Editing a nanobody against an archaeal Trm112p-like protein

The target was a Trm112p-like protein from Archaea, or possibly one domain of it, with this sequence: MNKKMMNILACPIDKHFPLEIFESKMKDDVVVEGALYCTDCSRFYPIIEEIPIMLPDELRDKKQDIDFLNNNQEKLPEKIIKQASPWHL

The starting binder was a nanobody of 125 residues: QVQLVESGGGSVQAGGSLRLSCAASGYTSGVLLYGWFRQAPGKEREGVAALDVYGDTTYYADSVKGRFTVSLDNAKNTVYLQMNSLKPEDTALYYCAAATWALVNELLPEGYLYWGQGTQVTVSA

Structure prediction before any mutation:
């Protein structure tokens, strides 16, 4: 994900802007893996393979999201890993 | 991947109506926004109408409010643009677009990931 996208992305649930971004893996100035976070609803949105996955709760894959959190728990903040919606560790 | 194919363009006299269709296929369940855009010769591509798939919210440019209506038939994965009271200034190439994320401004082409090839609308005086 190019960080310039932070200027145009909004929370899909409540349209909150701006979102916060947290990087786990970078390639040059591109976020390869990380998370977006909505400070209004406390939801996180994984960035996987440079793509933000910004789905409403009913379309999210819980197993994929839990696997993501496990793989990133040492690089992402506690508010995402331990406390975020729709689920956390 | 999302594929978009527009149809329904043509020529019409001012005051007339046209309905554009956009058939979507592929990963359509991940689409959060459909948008209609247009580009007249020598002008920038501009947003016309947009639809938030899961919120059922619609957005319109001021120049088309009250004349154009965007809608979605989920069963057919088809987005429509009903254009009424057409004016010569509505003459343009019309594009369907889709995004798999939510946007701050649904009428800006920035952030739309998938695009159709366009369908021509010509409105004569």
């Amino acid at each position: 994900m190019n960080k310039k996208m932070m200027n145009i992305l909004a929370c899909p649930i409540d349209k909150h802007f701006p979102l916060e971004i947290f990087e786990s893996k970078m390639k040059d100035d591109v976020v390869v893996e990380g998370a977006l976070y909505c400070t209004d609803c406390s939801r996180f949105y994984p960035i996987i393979e440079e793509i933000p996955i910004m789905l409403p709760d009913e379309l999210r894959d819980k197993k994929q999201d839990i696997d993501f959190l496990n793989n990133n728990q040492e690089k992402l903040p506690e508010k995402i890993i331990k406390q975020a919606s729709p689920w956390h560790l | 991947q999302v594929q978009l194919v527009e149809s329904g363009g043509g020529s019409v006299q001012a005051g007339g109506s046209l309905r554009l269709s956009c058939a979507a296929s592929g990963y359509t369940s991940g689409v959060l926004l459909y948008g209609w855009f247009r580009q007249a010769p020598g002008k920038e591509r501009e947003g016309v109408a947009a639809l938030d798939v899961y919120g059922d919210t619609t957005y319109y440019a001021d120049s088309v409010k009250g004349r154009f209506t965007v809608s979605l038939d989920n069963a057919k994965n088809t987005v429509y643009l009903q254009m009424n009271s057409l004016k010569p200034e509505d003459t343009a190439l019309y594009y369907c677009a889709a995004a798999t994320w939510a946007l701050v401004n649904e009428l800006l082409p920035e952030g739309y990931l998938y695009w159709g090839q366009g369908t021509q609308v010509t409105v004569s005086a």

The site combined the target's helical residues M5, N7, I8, E58 and L59 with its loop residues L9, A10, P12, I13, D14, K15, F17, P52, M54, L55 and P56. Numbering runs sequentially along each chain, without an antibody scheme. Every structure and binding outcome here was computed, and none was measured. Each candidate was made by editing the best binder so far, which we will call the baseline.

We begin in the binder's CDR3 with V104->P. The valine made a backbone-to-backbone hydrogen bond with target I8 and rested against target I8 and F17. The candidate's affinity was estimated to be far lower than the baseline's, and no reliable bound arrangement emerged. Proline has no amide hydrogen to donate and restricts the backbone, so it may have disrupted the pairing between the chains.

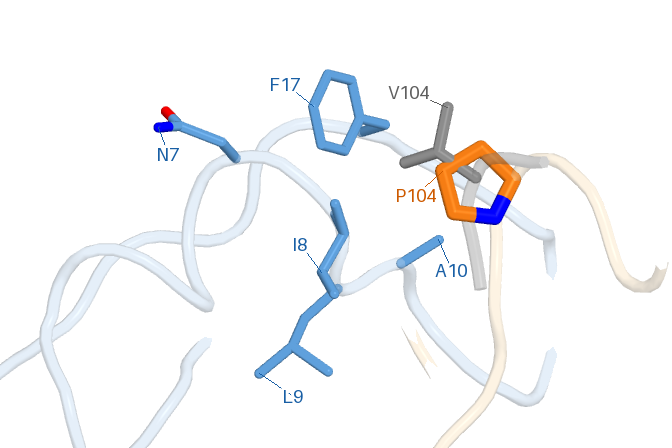
V104->P is shown with the old side chain in gray, the new one in orange, and target N7, I8, L9, A10 and F17 in blue. In every panel, a dashed line is a polar contact in that particular model; the text counts only contacts that most of the models share.

The next candidate combined V104->P with E110->L, also in CDR3, where the glutamate lay against target I8. Together they likely made a far looser binder, and its position on the target was again uncertain. Since the proline alone had been so costly, this told us little about the leucine.

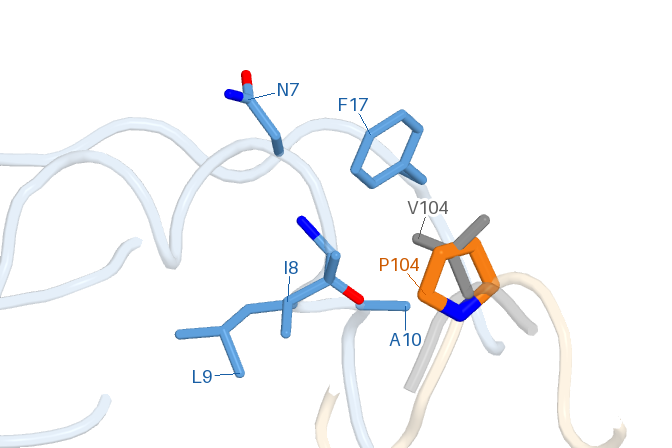
V104->P is shown beside target N7, I8, L9, A10 and F17.

Now consider W101->Y. This CDR3 tryptophan sat among target M5, L9, P52 and M54, a hydrophobic patch. The prediction was that binding would be compromised. Tyrosine still reached M5, L9 and M54 but lost P52, while at target P56, binder L32 gained contact and binder Y54 lost it. The smaller, more polar ring probably filled the patch less well.

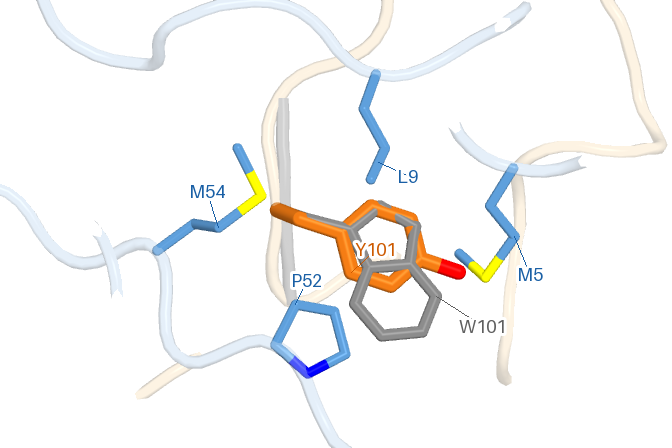
W101->Y is shown among target M5, L9, P52 and M54.

E110->I changed only the CDR3 glutamate lying against target I8. Set beside the baseline, the candidate was predicted to be about equivalent, and the edit was not kept. Isoleucine preserved the contact with I8, and binder L32 settled against target P56. Apparently the negative charge at position 110 was dispensable.

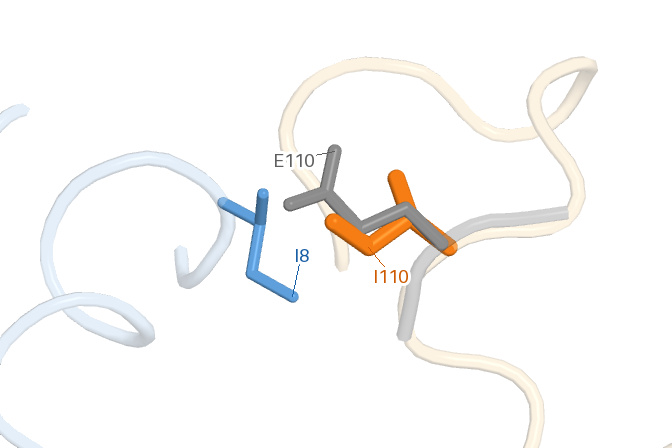
E110->I is shown next to target I8.

L32->Y and L103->A came together. In CDR1, L32 only grazed target P12, M54 and P56, while in CDR3, L103 leaned on target I8. All told, this candidate was predicted to bind far more weakly, and it could not be placed with confidence. The tyrosine may have crowded the interface, or the alanine may have left I8 poorly covered, but the two effects could not be separated.

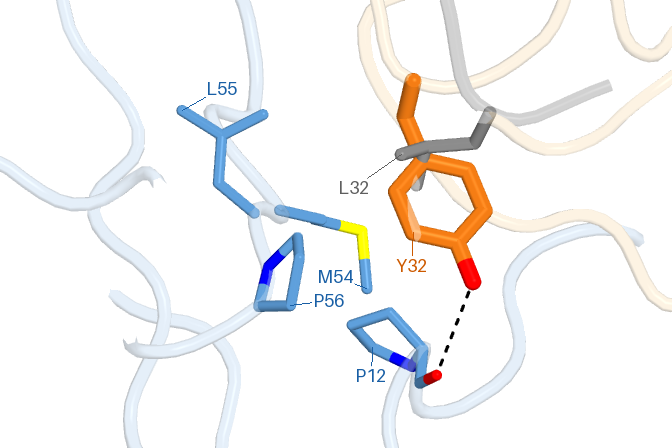
L32->Y is shown with target P12, M54, L55 and P56.

G111->V put a branched side chain on a CDR3 glycine that just brushed target I8. Adding it was expected to make binding much weaker. There was no trustworthy complex to inspect. Glycine fits tight spaces and adopts backbone angles that other residues resist, and the loop may have depended on either property.

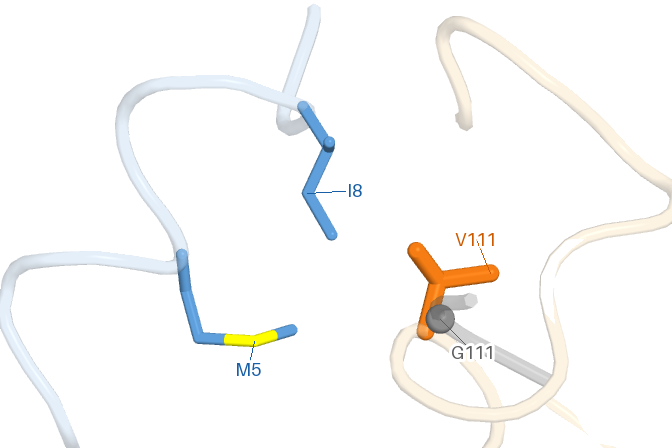
G111->V is shown near target M5 and I8.

Over in CDR2, D56->G removed an aspartate that had no lasting contact with the target. Affinity was estimated to be higher than the baseline's, so this candidate became the new baseline. The glycine made no lasting contact either, although binder L32 now rested on target P56. That hardly explains the gain, since the same contact had appeared in candidates that did not improve. A more flexible loop or the loss of a negative charge may have helped indirectly.

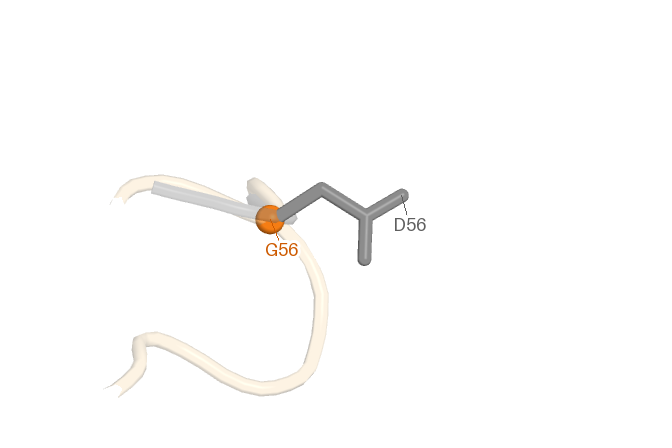
D56->G is shown with no target residue close enough to be drawn.

With G56 carried forward, the next candidate paired L32->R with L103->D. Binder L32 lay on target P56, and binder L103 touched target I8 and made a backbone hydrogen bond to target K15. The pair likely made the nanobody a much looser binder, with no dependable placement on the target. Burying charges against nonpolar surface is costly, which could explain the result, though neither edit was tested alone.

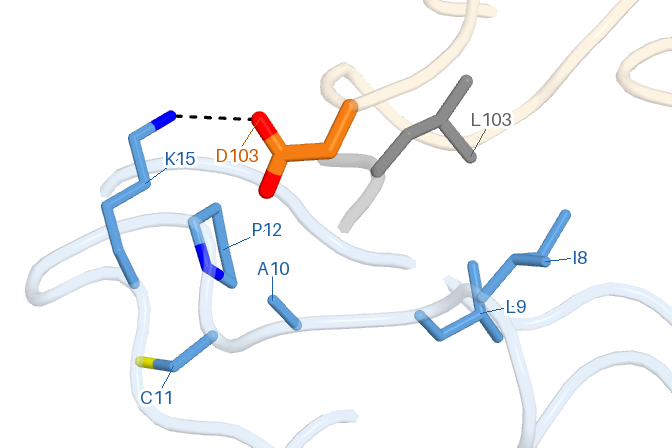
L103->D is shown with target I8, L9, A10, C11, P12 and K15.

Y54->K replaced a CDR2 tyrosine that lay against target P56 and L59. With this edit, the modelling suggested, binding would be severely compromised. The lysine formed a salt bridge with target E58 but gave up the tyrosine's packing. A charge pair competing with water was probably poor compensation for an aromatic ring against proline.

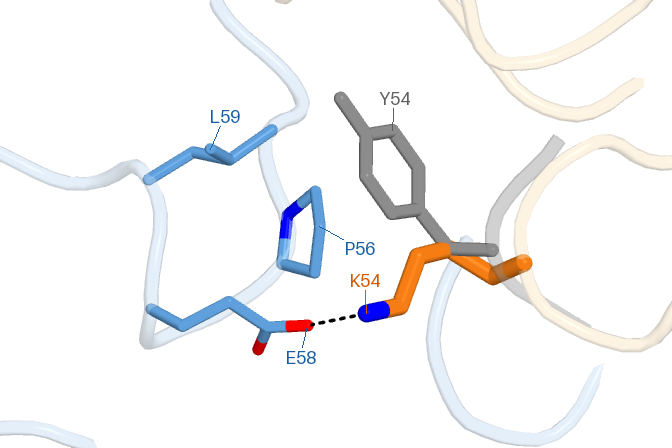
Y54->K is shown beside target P56, E58 and L59.

E106->I changed the CDR3 glutamate that formed a salt bridge with target K15. Against the baseline, predicted binding came out worse. Isoleucine found no stable contact, and K15 paired with binder D52 instead. That substitute apparently did not make up for the loss, which suggests that the charge was useful at position 106 in particular.

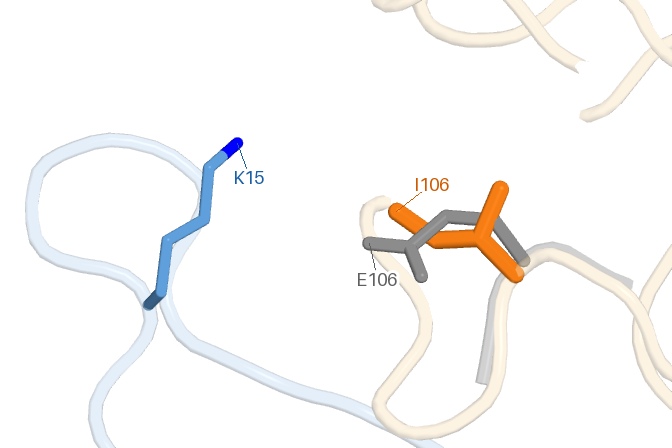
E106->I is shown with target K15.

G111->Y returned to the glycine at the edge of target I8, this time with an aromatic ring. Overall, the candidate was computed to bind far more weakly, and no convincing complex formed. As with valine, either the added bulk or the loss of backbone freedom could have been responsible.

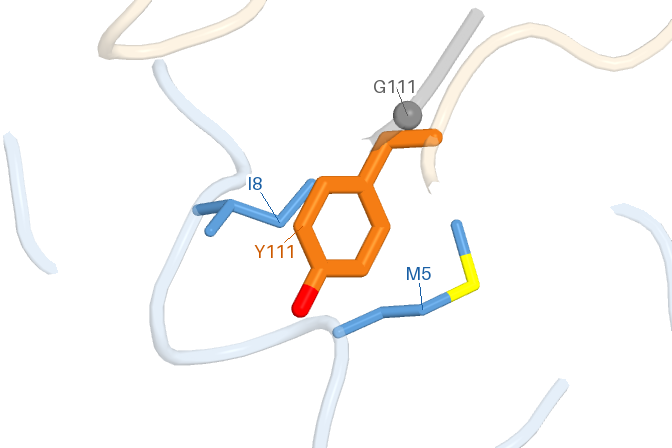
G111->Y is shown near target M5 and I8.

Y54->F removed just the hydroxyl from the tyrosine that met target P56 and L59. This edit was expected to make little difference to binding, and the baseline kept its tyrosine. Phenylalanine stayed on P56 and touched target E58 in place of L59. Compare that with the lysine, and the ring seems to have mattered much more than the hydroxyl.

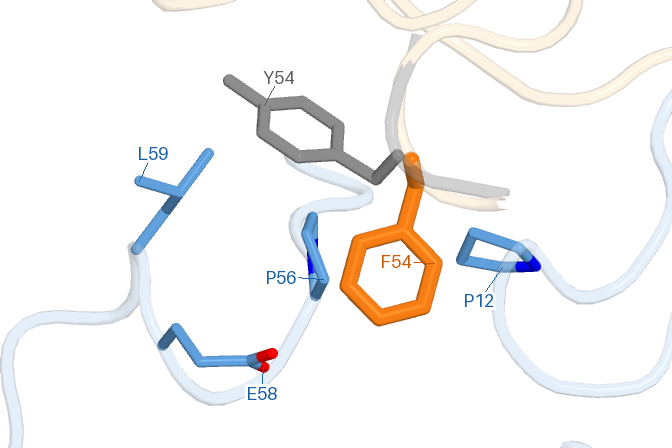
Y54->F is shown with target P12, P56, E58 and L59.

W101->Y was then applied to the baseline carrying G56, where the tryptophan still nestled among target M5, L9, P52 and M54. The estimated affinity was far lower than the baseline's. This time tyrosine reached all the same residues, but binder L103 lost its hold on target I8. Touching the same neighbours need not mean fitting them equally well, and the larger tryptophan may also have supported the surrounding loop.

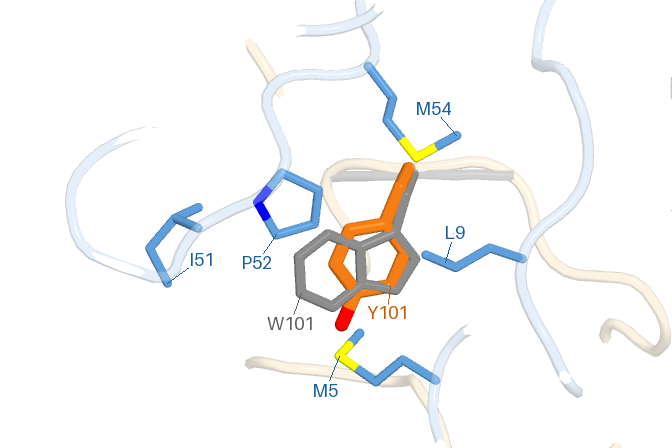
W101->Y is shown among target M5, L9, I51, P52 and M54.

Another candidate joined G30->W to W101->D. The CDR1 glycine only skimmed target L55, while the tryptophan occupied that same hydrophobic patch. These edits likely loosened binding a great deal, and the binder had no reliable placement. A small, charged aspartate would suit the patch poorly, although the new bulk at position 30 may have contributed too.

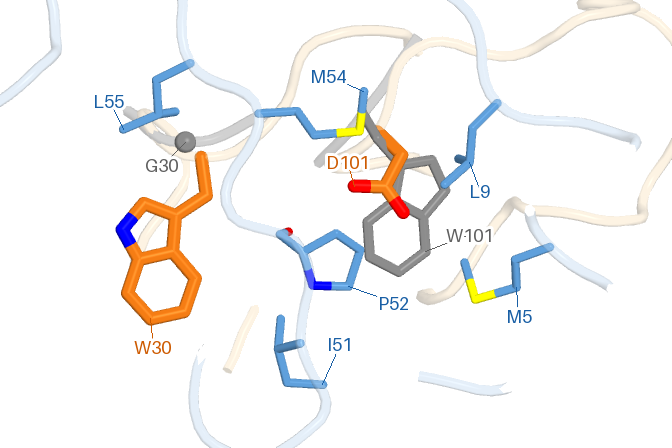
W101->D and G30->W are shown laid onto the earlier design's pose, with target M5, L9, I51, P52, M54 and L55.

G111->L placed a leucine where the glycine lightly touched target I8. Binding, by the prediction, would be badly impaired. No bound arrangement was certain enough to read contacts from. Leucine branches farther from the backbone than valine does, so the difficulty probably went beyond one side chain's shape.

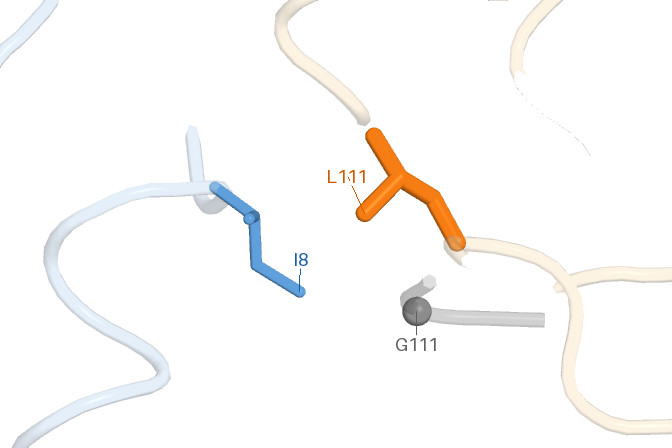
G111->L is shown next to target I8.

T100->R and A102->G changed the residues on either side of W101. The threonine grazed target M54, and the alanine touched target P12 while its backbone hydrogen-bonded to that of target A10. Compared with the baseline, predicted binding was better, and both edits were carried forward. The arginine still only grazed M54. The glycine kept the hydrogen bond but lost the contact with P12, which binder L32 now took up. Removing a methyl group may have let the loops settle differently, but the credit belongs to the pair, since neither edit was isolated.

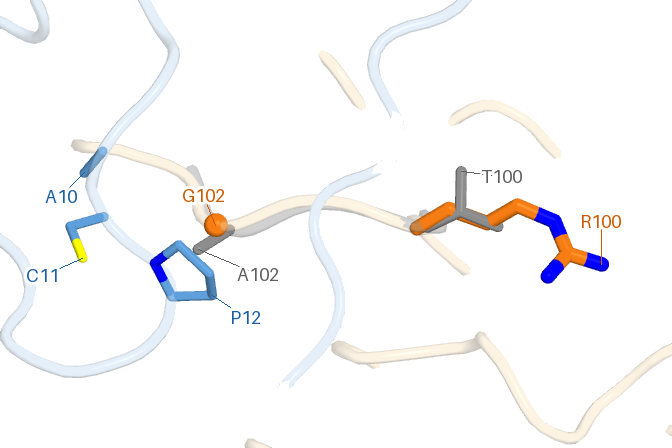
A102->G and T100->R are shown with target A10, C11 and P12.

On this new baseline came G111->V, with the glycine still in only faint contact with target I8. Taken as a whole, the candidate was predicted to bind much more weakly. Here the contacts could be read: valine pressed against I8, while binder L103 and E110 both lost contact with it. A side chain at 111 may therefore displace its neighbours, an explanation that would also fit the tyrosine and leucine results.

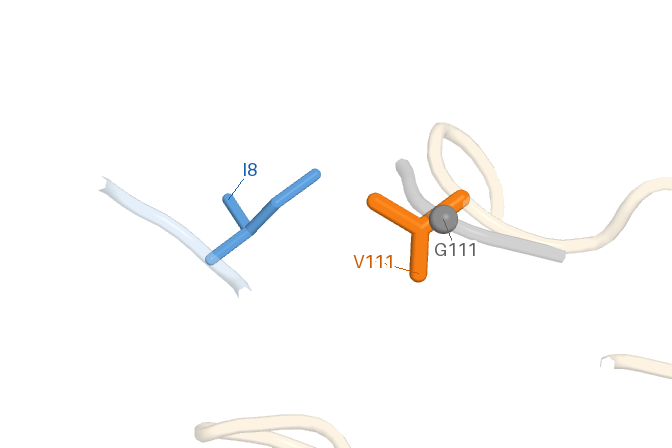
G111->V is shown beside target I8.

Back in CDR2, G55->R replaced a glycine with no persistent target contact. Adding the arginine was expected to make binding tighter, and this candidate became the baseline. R55 donated a hydrogen bond to the backbone of target I13. Its long side chain probably helped by reaching a polar group that had been out of range from this position.

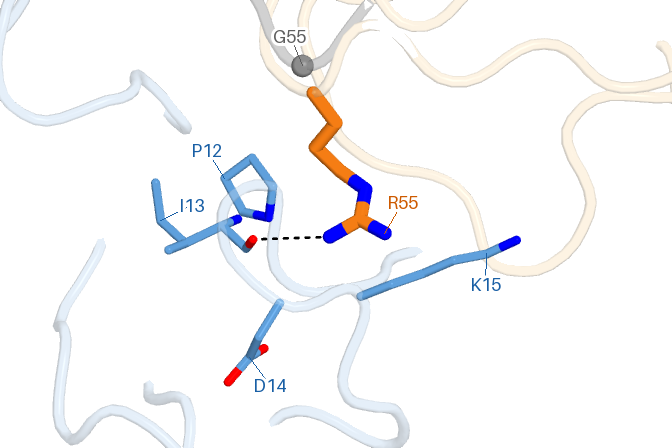
G55->R is shown with target P12, I13, D14 and K15.

Nearby, T57->S trimmed a methyl group from a CDR2 threonine that had no regular contact with the target. Affinity was estimated to be close to the baseline's, and the edit was not adopted. Serine made no lasting contact either, as seems reasonable for a conservative change outside the contact surface.

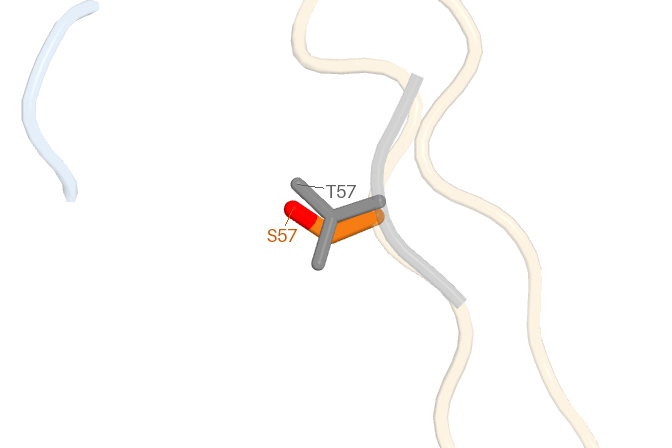
T57->S is shown with no target residue near enough to be drawn.

The best design overall carried G55->R, D56->G, T100->R and A102->G. It was predicted to bind far better than the starting nanobody, and its interface was modelled with confidence.

Its sequence was: QVQLVESGGGSVQAGGSLRLSCAASGYTSGVLLYGWFRQAPGKEREGVAALDVYRGTTYYADSVKGRFTVSLDNAKNTVYLQMNSLKPEDTALYYCAAARWGLVNELLPEGYLYWGQGTQVTVSA

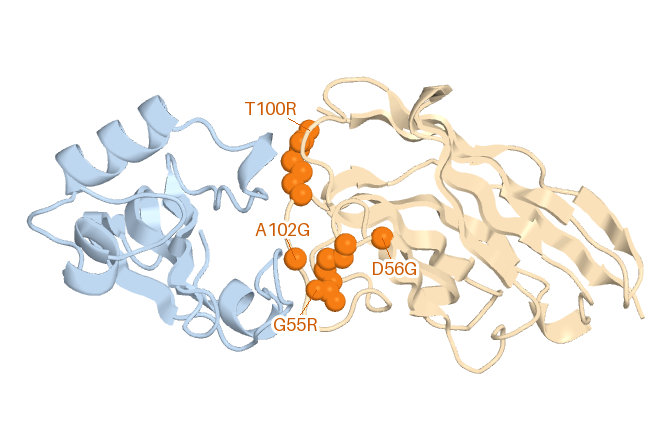
The whole final complex is shown with the target in pale blue, the binder in pale orange, and side chains that differ from the start as orange spheres.

So what does this target want from a binder? The predictions favored a CDR3 whose backbone paired with target A10 and I8 through positions 102 and 104, with a tryptophan at 101 filling the patch of target M5, L9, P52 and M54. They favored keeping nonpolar L103 and V104 against target I8, an acidic residue at 106 facing target K15, and glycine at 111. Position 110 accepted either glutamate or isoleucine, and R100 with G102 was favored as a pair.

Outside CDR3, the predictions favored an aromatic ring at binder position 54 against target P56, whether tyrosine or phenylalanine, an arginine at 55 reaching the backbone of target I13, and glycine over aspartate at 56. Binder L32 stayed a leucine, resting on target P12 and P56. The choices to avoid, on this computed evidence, were proline at 104, a smaller ring at 101, lysine at 54, loss of the charge at 106, added bulk at 111, and replacing the leucines at 32 and 103 together with charged or very differently sized residues.